Engineer: The target is a PemK/MazF family toxin from a type II toxin-antitoxin system in Natronoglycomyces albus: MIRGAVYPIDVGDAKQRGKLLGLVLSLQRDGWSTVTVLPTSTRARESIFRPALEVAGQQTVVMIDQIRTIDTRFVVGEMVDFIVGGDRERVEYALARYLGLPLL

The starting design is an 88-residue minibinder: GIEAIMERLGKLYKRIARQGDINPIIILIKILKAVKKMVEKALKSASGEEKEELKELYIIVKFMRKKLKKLLKREAAKEDGGDDDDDD

Predicted structure:
């Protein structure tokens, strides 16, 4: 798993298994069992903590306000996309504001 | 650094894939093949955090090449069929 990449994730809802995409925020190393992700939605509306961007060819929001840490076993497929440039900057800025982190 | 290389390649990939022009796609596939080979060589002697960063670069370069090869096949099919639109 790569920080800044989007993967299919399982949030423990059997009806939605493999249907949810998550943006990986945390570094991954051998022996680490958890990963922090931002769920995405193609149905939710853009807002201050839900910046809009294109993911896997679809208009999507990144739901910063639903940040969660999951077991790495719940990352259930291969990378489907990644973010760079302005999209990455907008997500990182909104995340810092949401968490109350000092950013320049 | 390796993160800066990933960022630059990622931005270039997004622009070229969005445009869909065949020649830039072909060129980028070749560039990414060269980058992949350099990373494979560097991994033989890398350790610690540098090794982990090279592994990440390797994964994303493979992803970009796979997606571009698929896109190239699709765009090349449009060029062959688009000139004569055979609806009859």
């Amino acid at each position: 798993m790569i920080r800044g990449a989007v993967y299919p994730i399982d949030v423990g809802d059997a009806k939605q298994r493999g249907k949810l995409l998550g943006l990986v925020l945390s570094l991954q190393r051998d022996g680490w069992s958890t990963v922090t992700v931002l769920p995405t939605s193609t149905r939710a509306r853009e807002s201050i903590f839900r910046p809009a961007l294109e993911v896997a060819g679809q208009q999507t929001v990144v739901m910063i306000d639903q940040i969660r840490t999951i077991d790495t076993r719940f990352v259930v497929g291969e990378m489907v996309d990644f973010i760079v440039g302005g999209d990455r900057e907008r997500v990182e800025y909104a995340l810092a504001r949401y968490l109350g982190l000092p950013l320049l | 650094g390796i993160e800066a290389i990933m960022e630059r390649l990622g931005k270039l990939y997004k622009r070229i894939a969005r445009q869909g022009d065949i020649n830039p796609i072909i060129i980028l596939i070749k560039i990414l093949k060269a980058v992949k080979k350099m990373v494979e060589k560097a991994l033989k002697s890398a350790s610690g955090e540098e090794k982990e960063e090279l592994k990440e670069l390797y994964i994303i370069v493979k992803f970009m090449r796979k997606k571009l090869k698929k896109l190239l096949k699709r765009e090349a099919a449009k060029e062959d069929g688009g000139d004569d639109d055979d609806d009859d």

Where do they meet?

Analyst: The site includes the target's strand residues V80, D81 and F82, loop residues such as I2, R29, D30, M79, V84 and G85, and the helical R88. From binder helix 1, Y13 rests on F82, K14 pairs with D81 and E7 hydrogen-bonds to the G85 backbone. From helix 3, F63 lies along M79 to F82, I59 and I60 cover I2, and E49 and E56 pair with R29. Every structure and outcome here comes from computation, with nothing measured.

Engineer: Call the best design so far the parent. Is binding lower or higher after the binder swaps E49Q and K67Y?

Analyst: Much lower, by prediction. Glutamine gives up the charge that pairs E49 with the target's R29, while tyrosine replaces a lysine that only grazes V80. The variant has no reliable pose, so blaming the lost charge is an inference.

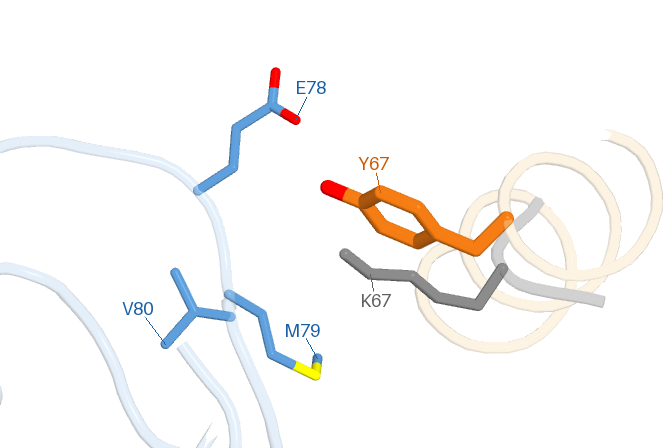
K67Y overlaid on the parent's pose near target E78, M79 and V80, with the old side chain gray, the new one orange and target residues blue. The close-ups each come from a single predicted structure, whose polar contacts are dashed; only those that persist from model to model count as bonds in the text.

Engineer: Would F63M with M64R help or hurt?

Analyst: They are predicted to hurt badly, leaving the binder's placement uncertain. Both parent residues, on helix 3, lie against the target's F82. Losing an aromatic ring and putting a charge beside it probably spoils a hydrophobic patch.

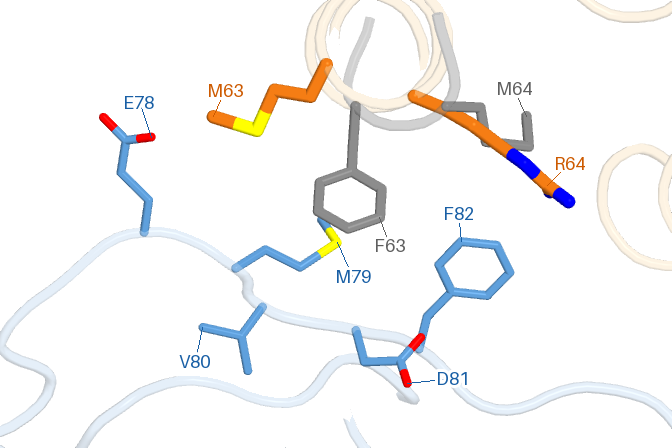
F63M and M64R overlaid on the parent's pose beside target E78 to F82.

Engineer: Is binding impaired by E56D and K62V?

Analyst: No, predicted binding is enhanced, and this becomes the parent. The shorter aspartate keeps both the packing on the target's I2 and the salt bridge to R29. Position 62, also on helix 3, stays off the target, so the contacts don't explain the gain.

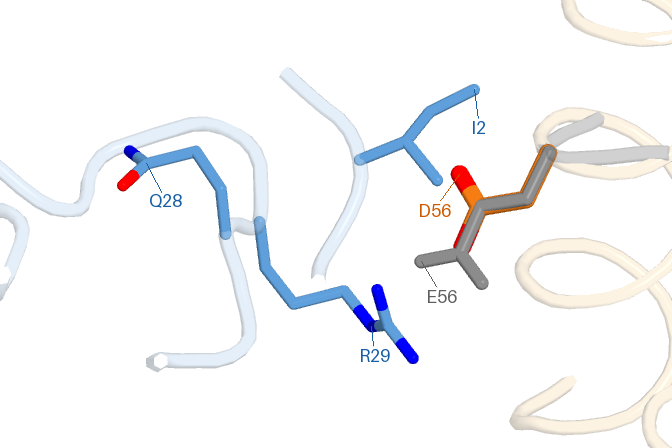
E56D beside target I2, Q28 and R29.

Engineer: What do E49K and F63L do to binding?

Analyst: They weaken modelled binding sharply. Lysine loses the salt bridge to the target's R29, as expected for a reversed charge. Leucine still reaches M79 to F82, but the pose shifts: binder M6 settles on I2, G4 and F82, while E7 and K11 leave V84. Either swap could be responsible.

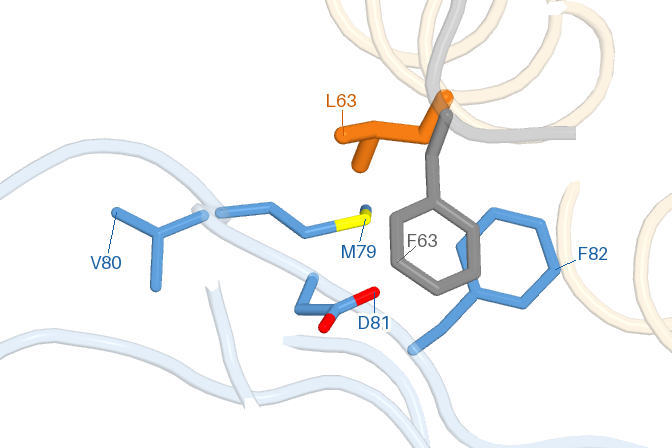
F63L beside target M79 to F82, with the parent overlaid on the new pose.

Engineer: With D56Y and F63I, would you call the result a stronger or weaker binder?

Analyst: Far weaker in prediction, with no trustworthy pose. Tyrosine removes the acid paired with the target's R29, and branched isoleucine may fit the M79 to F82 stretch less well than a flat ring.

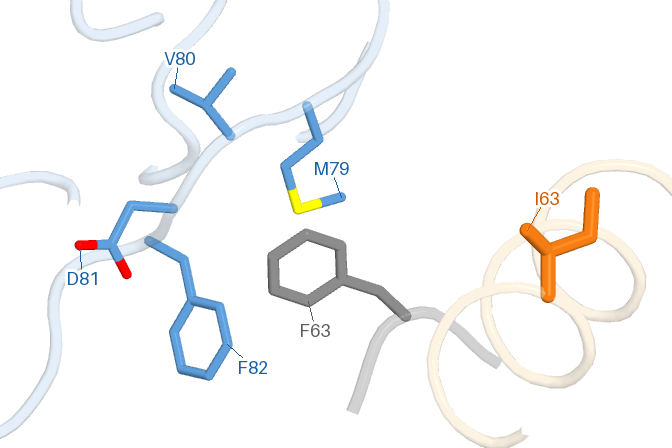
F63I overlaid on the parent's pose beside target M79 to F82.

Engineer: Is binding lower or higher after M6R and E52Y?

Analyst: Predicted binding is higher, and both swaps enter the parent. On helix 1, methionine only brushes the target's I2, whereas arginine hydrogen-bonds to the R3 backbone. On helix 3, tyrosine keeps the packing on R29 and adds packing and a hydrogen bond with D30. It also removes an acid that starts out near that aspartate. Both changes plausibly contribute.

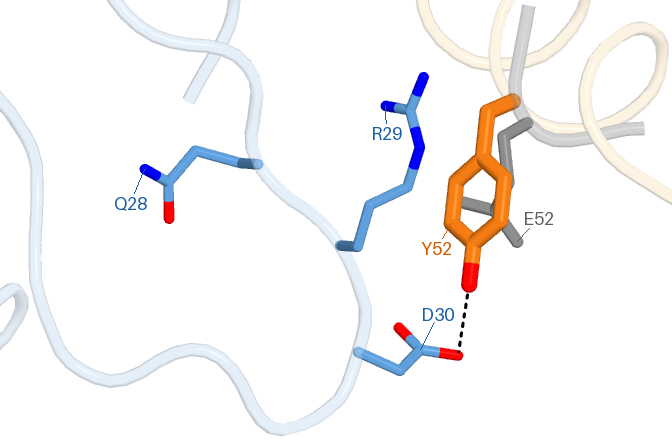
E52Y beside target Q28, R29 and D30.

Engineer: Would A42M and L71K help or hurt?

Analyst: Neither, really, according to the prediction, so the parent stays. These positions, on helices 2 and 3, make no lasting contact with the target before or after. Binder K11 slips off G85 at little apparent cost.

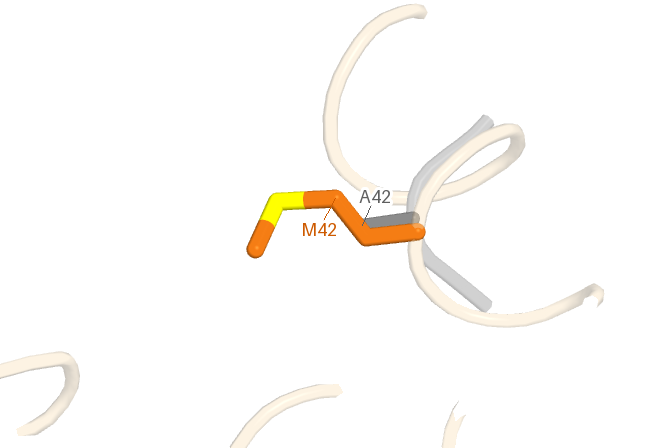
A42M, with no target residue near enough to draw.

Engineer: Is binding impaired by R6K and E7W?

Analyst: Yes, predicted binding is impaired. Lysine loses arginine's bond to the target's R3 backbone and just skims I2. Tryptophan lies against V84 and R88, but gives up glutamate's salt bridge to R88 and hydrogen bond to the G85 backbone. Bulk seems a poor substitute for these polar links.

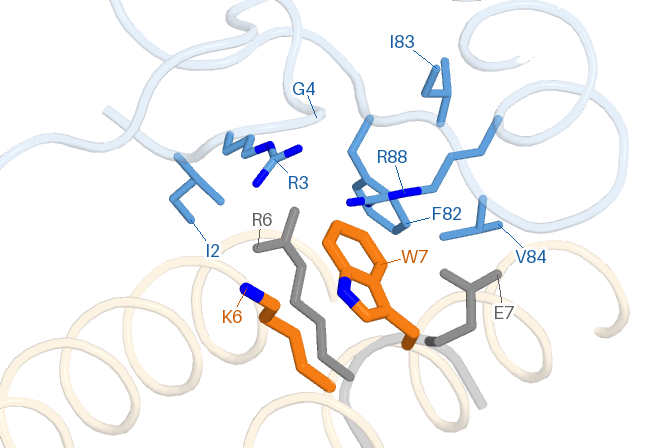
R6K and E7W among target I2, R3, G4, F82, V84 and R88.

Engineer: What do Y13F and F63I do to binding?

Analyst: They greatly weaken it in the model. Without its hydroxyl, binder residue 13 sits on the target's V84 instead of F82. Isoleucine keeps D81 and F82 but loses V80 and M79, the latter now touched by binder I60. The packing around F82 appears disturbed from both helices.

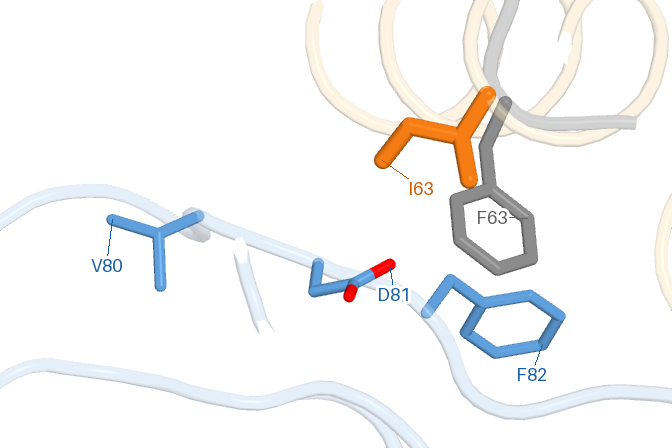
F63I beside target V80, D81 and F82, with the parent overlaid on the new pose.

Engineer: Would E7Q and F63Y make a stronger or weaker binder?

Analyst: Weaker, as computed. Glutamine hydrogen-bonds to the target's R88, but the salt bridge and the V84 and G85 contacts go. Tyrosine keeps M79 and F82 and bonds to the V80 backbone, yet no longer packs on V80 or D81. New salt bridges from binder E3 to R88 and K66 to E78 apparently don't compensate.

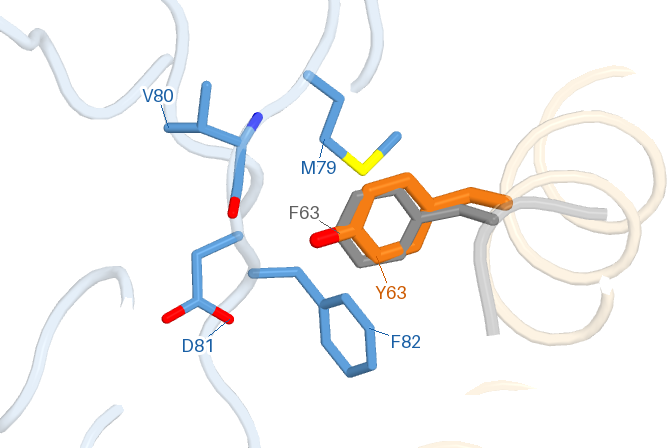
F63Y beside target M79 to F82.

Engineer: Is binding lower or higher after F63V and K67R?

Analyst: Lower, the prediction says. Arginine, a helical turn past position 63, packs on the target's V80 and hydrogen-bonds to the M79 and V80 backbone. But little valine reaches only M79, and the lost coverage probably outweighs those additions.

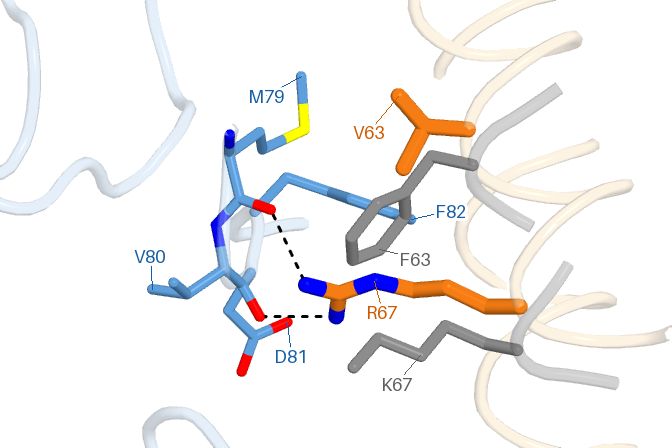
F63V and K67R beside target M79 to F82.

Engineer: Would G10K and K66E help or hurt?

Analyst: They are expected to hurt. Glycine 10, on helix 1, makes only glancing contact with the target's F82 and V84. Lysine packs on both and bonds to the I83 backbone, but brings positive charge near R88. Binder R6 and E7 lose their backbone hydrogen bonds, suggesting that the bulk displaces the helix. Position 66 loses just a faint touch on E78.

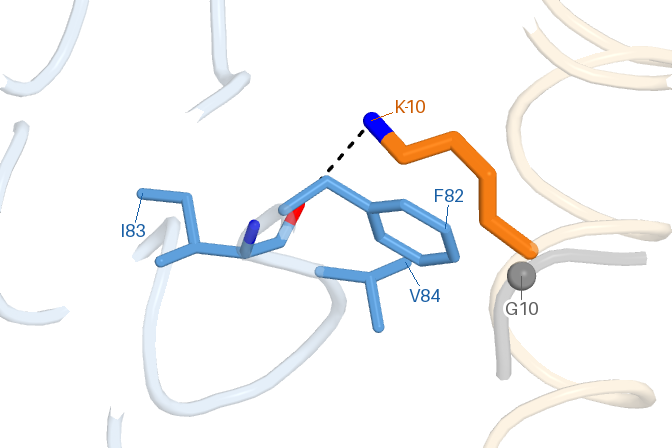
G10K beside target F82, I83 and V84.

Engineer: Is binding impaired by G10Y and K67M?

Analyst: Yes, severely, in the model. Tyrosine packs on the target's F82 and V84 and hydrogen-bonds to D81 and the F82 backbone, while methionine loses lysine's slight contact with V80. Again binder R6 and E7 lose their backbone bonds. With no added charge this time, crowding looks like the shared problem.

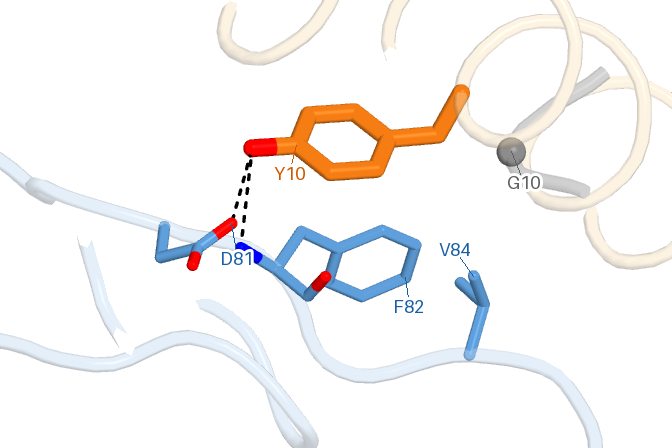
G10Y beside target D81, F82 and V84.

Engineer: What do K14D and E49M do to binding?

Analyst: They weaken predicted binding a great deal. K14 pairs with the target's D81 and bonds to the F82 backbone. Aspartate does neither, lying against V84 and G85 instead, and binder E7 loses its hold on those residues. Methionine touches R29 but cannot form glutamate's salt bridge. Both helices thus lose a charge partner.

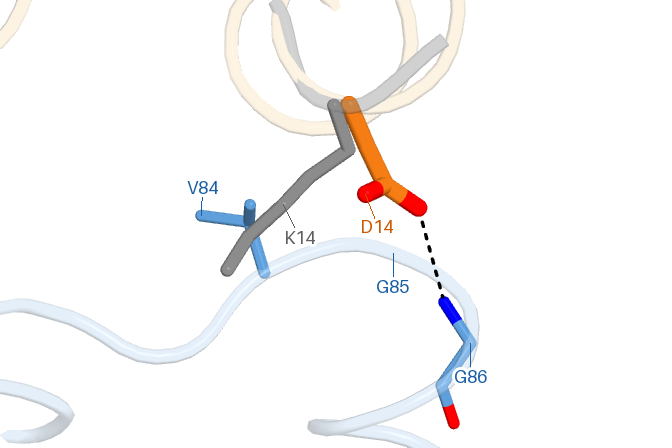
K14D beside target V84, G85 and G86, with the parent overlaid on the new pose.

Engineer: Would G10I and F63S give a stronger or weaker binder?

Analyst: A much weaker one is predicted, and its pose is too uncertain to read. Isoleucine presumably crowds the target's F82 and V84, while small, polar serine offers little to the stretch that phenylalanine covers.

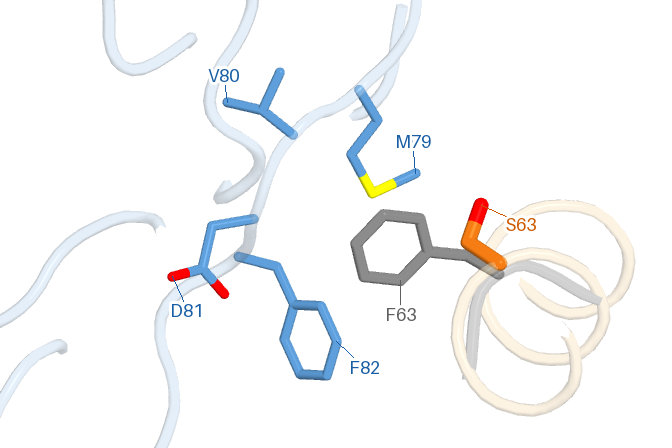
F63S overlaid on the parent's pose beside target M79 to F82.

Engineer: Is binding lower or higher after E7F and D56V?

Analyst: Computed binding is lower. Phenylalanine rests on the target's R88, with no salt bridge and no hold on V84 or G85, and binder R6 loses its bond to R3. Valine preserves the I2 packing, aspartate's only steady contact in this parent, so position 7 is the likelier cause.

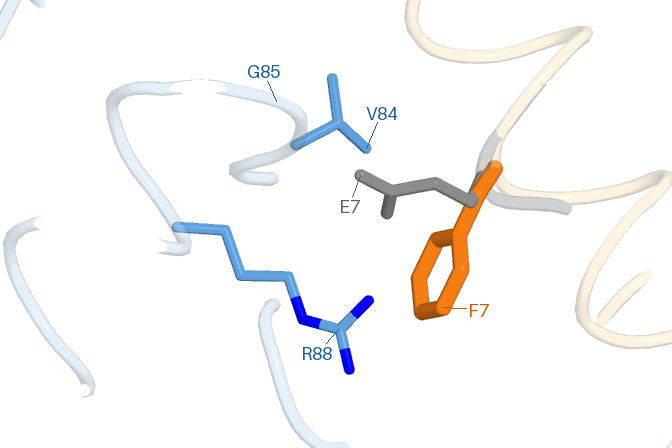
E7F beside target V84, G85 and R88.

Engineer: Would K11S and K67H help or hurt?

Analyst: Neither; predicted binding is about the same, and the parent is kept. On helix 1, serine only skirts the target's V84 and G85, where lysine packs, and histidine is clear of V80. Those lysine contacts seem dispensable.

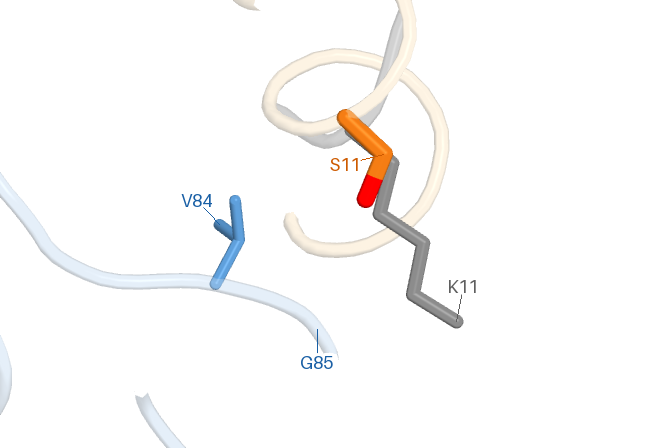
K11S beside target V84 and G85.

Engineer: Is binding impaired by E3L and L28Y?

Analyst: Not at all; it is predicted to improve, making this the parent. Neither position, on helices 1 and 2, touches the target consistently in either design, since E3's initial salt bridge to R88 is already absent. The contacts leave the gain unexplained.

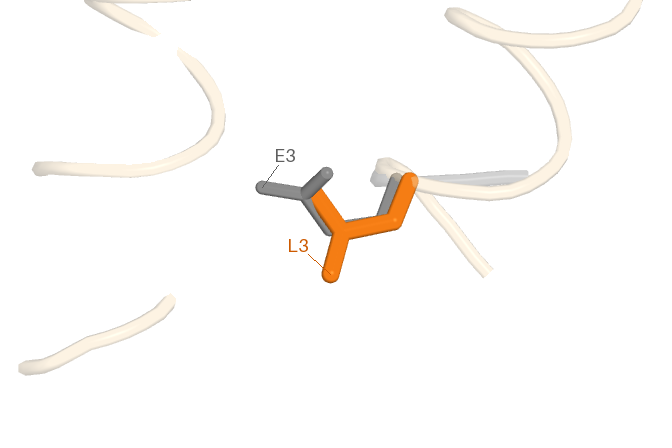
E3L, with no target residue near enough to draw.

Engineer: Which design is best overall?

Analyst: That one, carrying E3L, M6R, L28Y, E52Y, E56D and K62V. It is predicted to bind far better than the start, with a confidently modelled interface: GILAIRERLGKLYKRIARQGDINPIIIYIKILKAVKKMVEKALKSASGEEKYELKDLYIIVVFMRKKLKKLLKREAAKEDGGDDDDDD

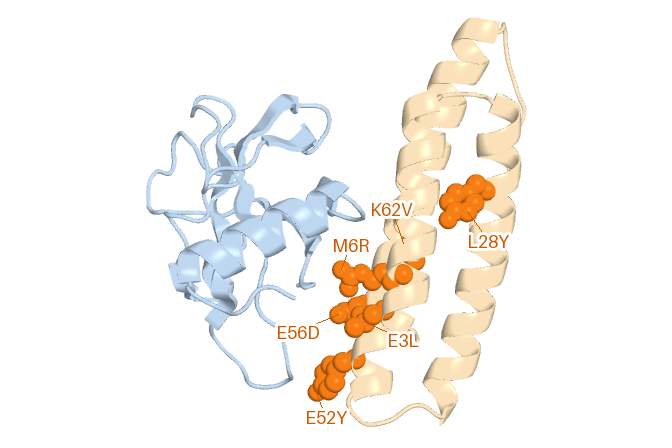
The final complex, with the target pale blue, the binder pale orange and side chains that differ from the start as orange spheres.

Engineer: So what does this target want from a binder?

Analyst: The predictions favor a hydrophobic center around the target's F82 and I2, supplied by binder Y13, I59, I60, F63 and M64. Phenylalanine looks best suited to position 63, where it spans M79 to F82; every variant replacing it fares worse.

Around that center, they favor complementary charges: E7 for the target's R88, K14 for D81 and E49 for R29. E7, K14 and R6 also hydrogen-bond to the target backbone at G85, F82 and R3. Y52 and D56 both arrive in improved variants and end up packed on R29 and I2, respectively, though Y52's bond to D30 does not persist. Position 11 appears to tolerate a smaller side chain.

They argue against neutralizing or reversing the charges at 7, 14 and 49, and against bulk at glycine 10, where new contacts can cost existing ones. Because the swaps all come in pairs, each preference for a single position remains an inference.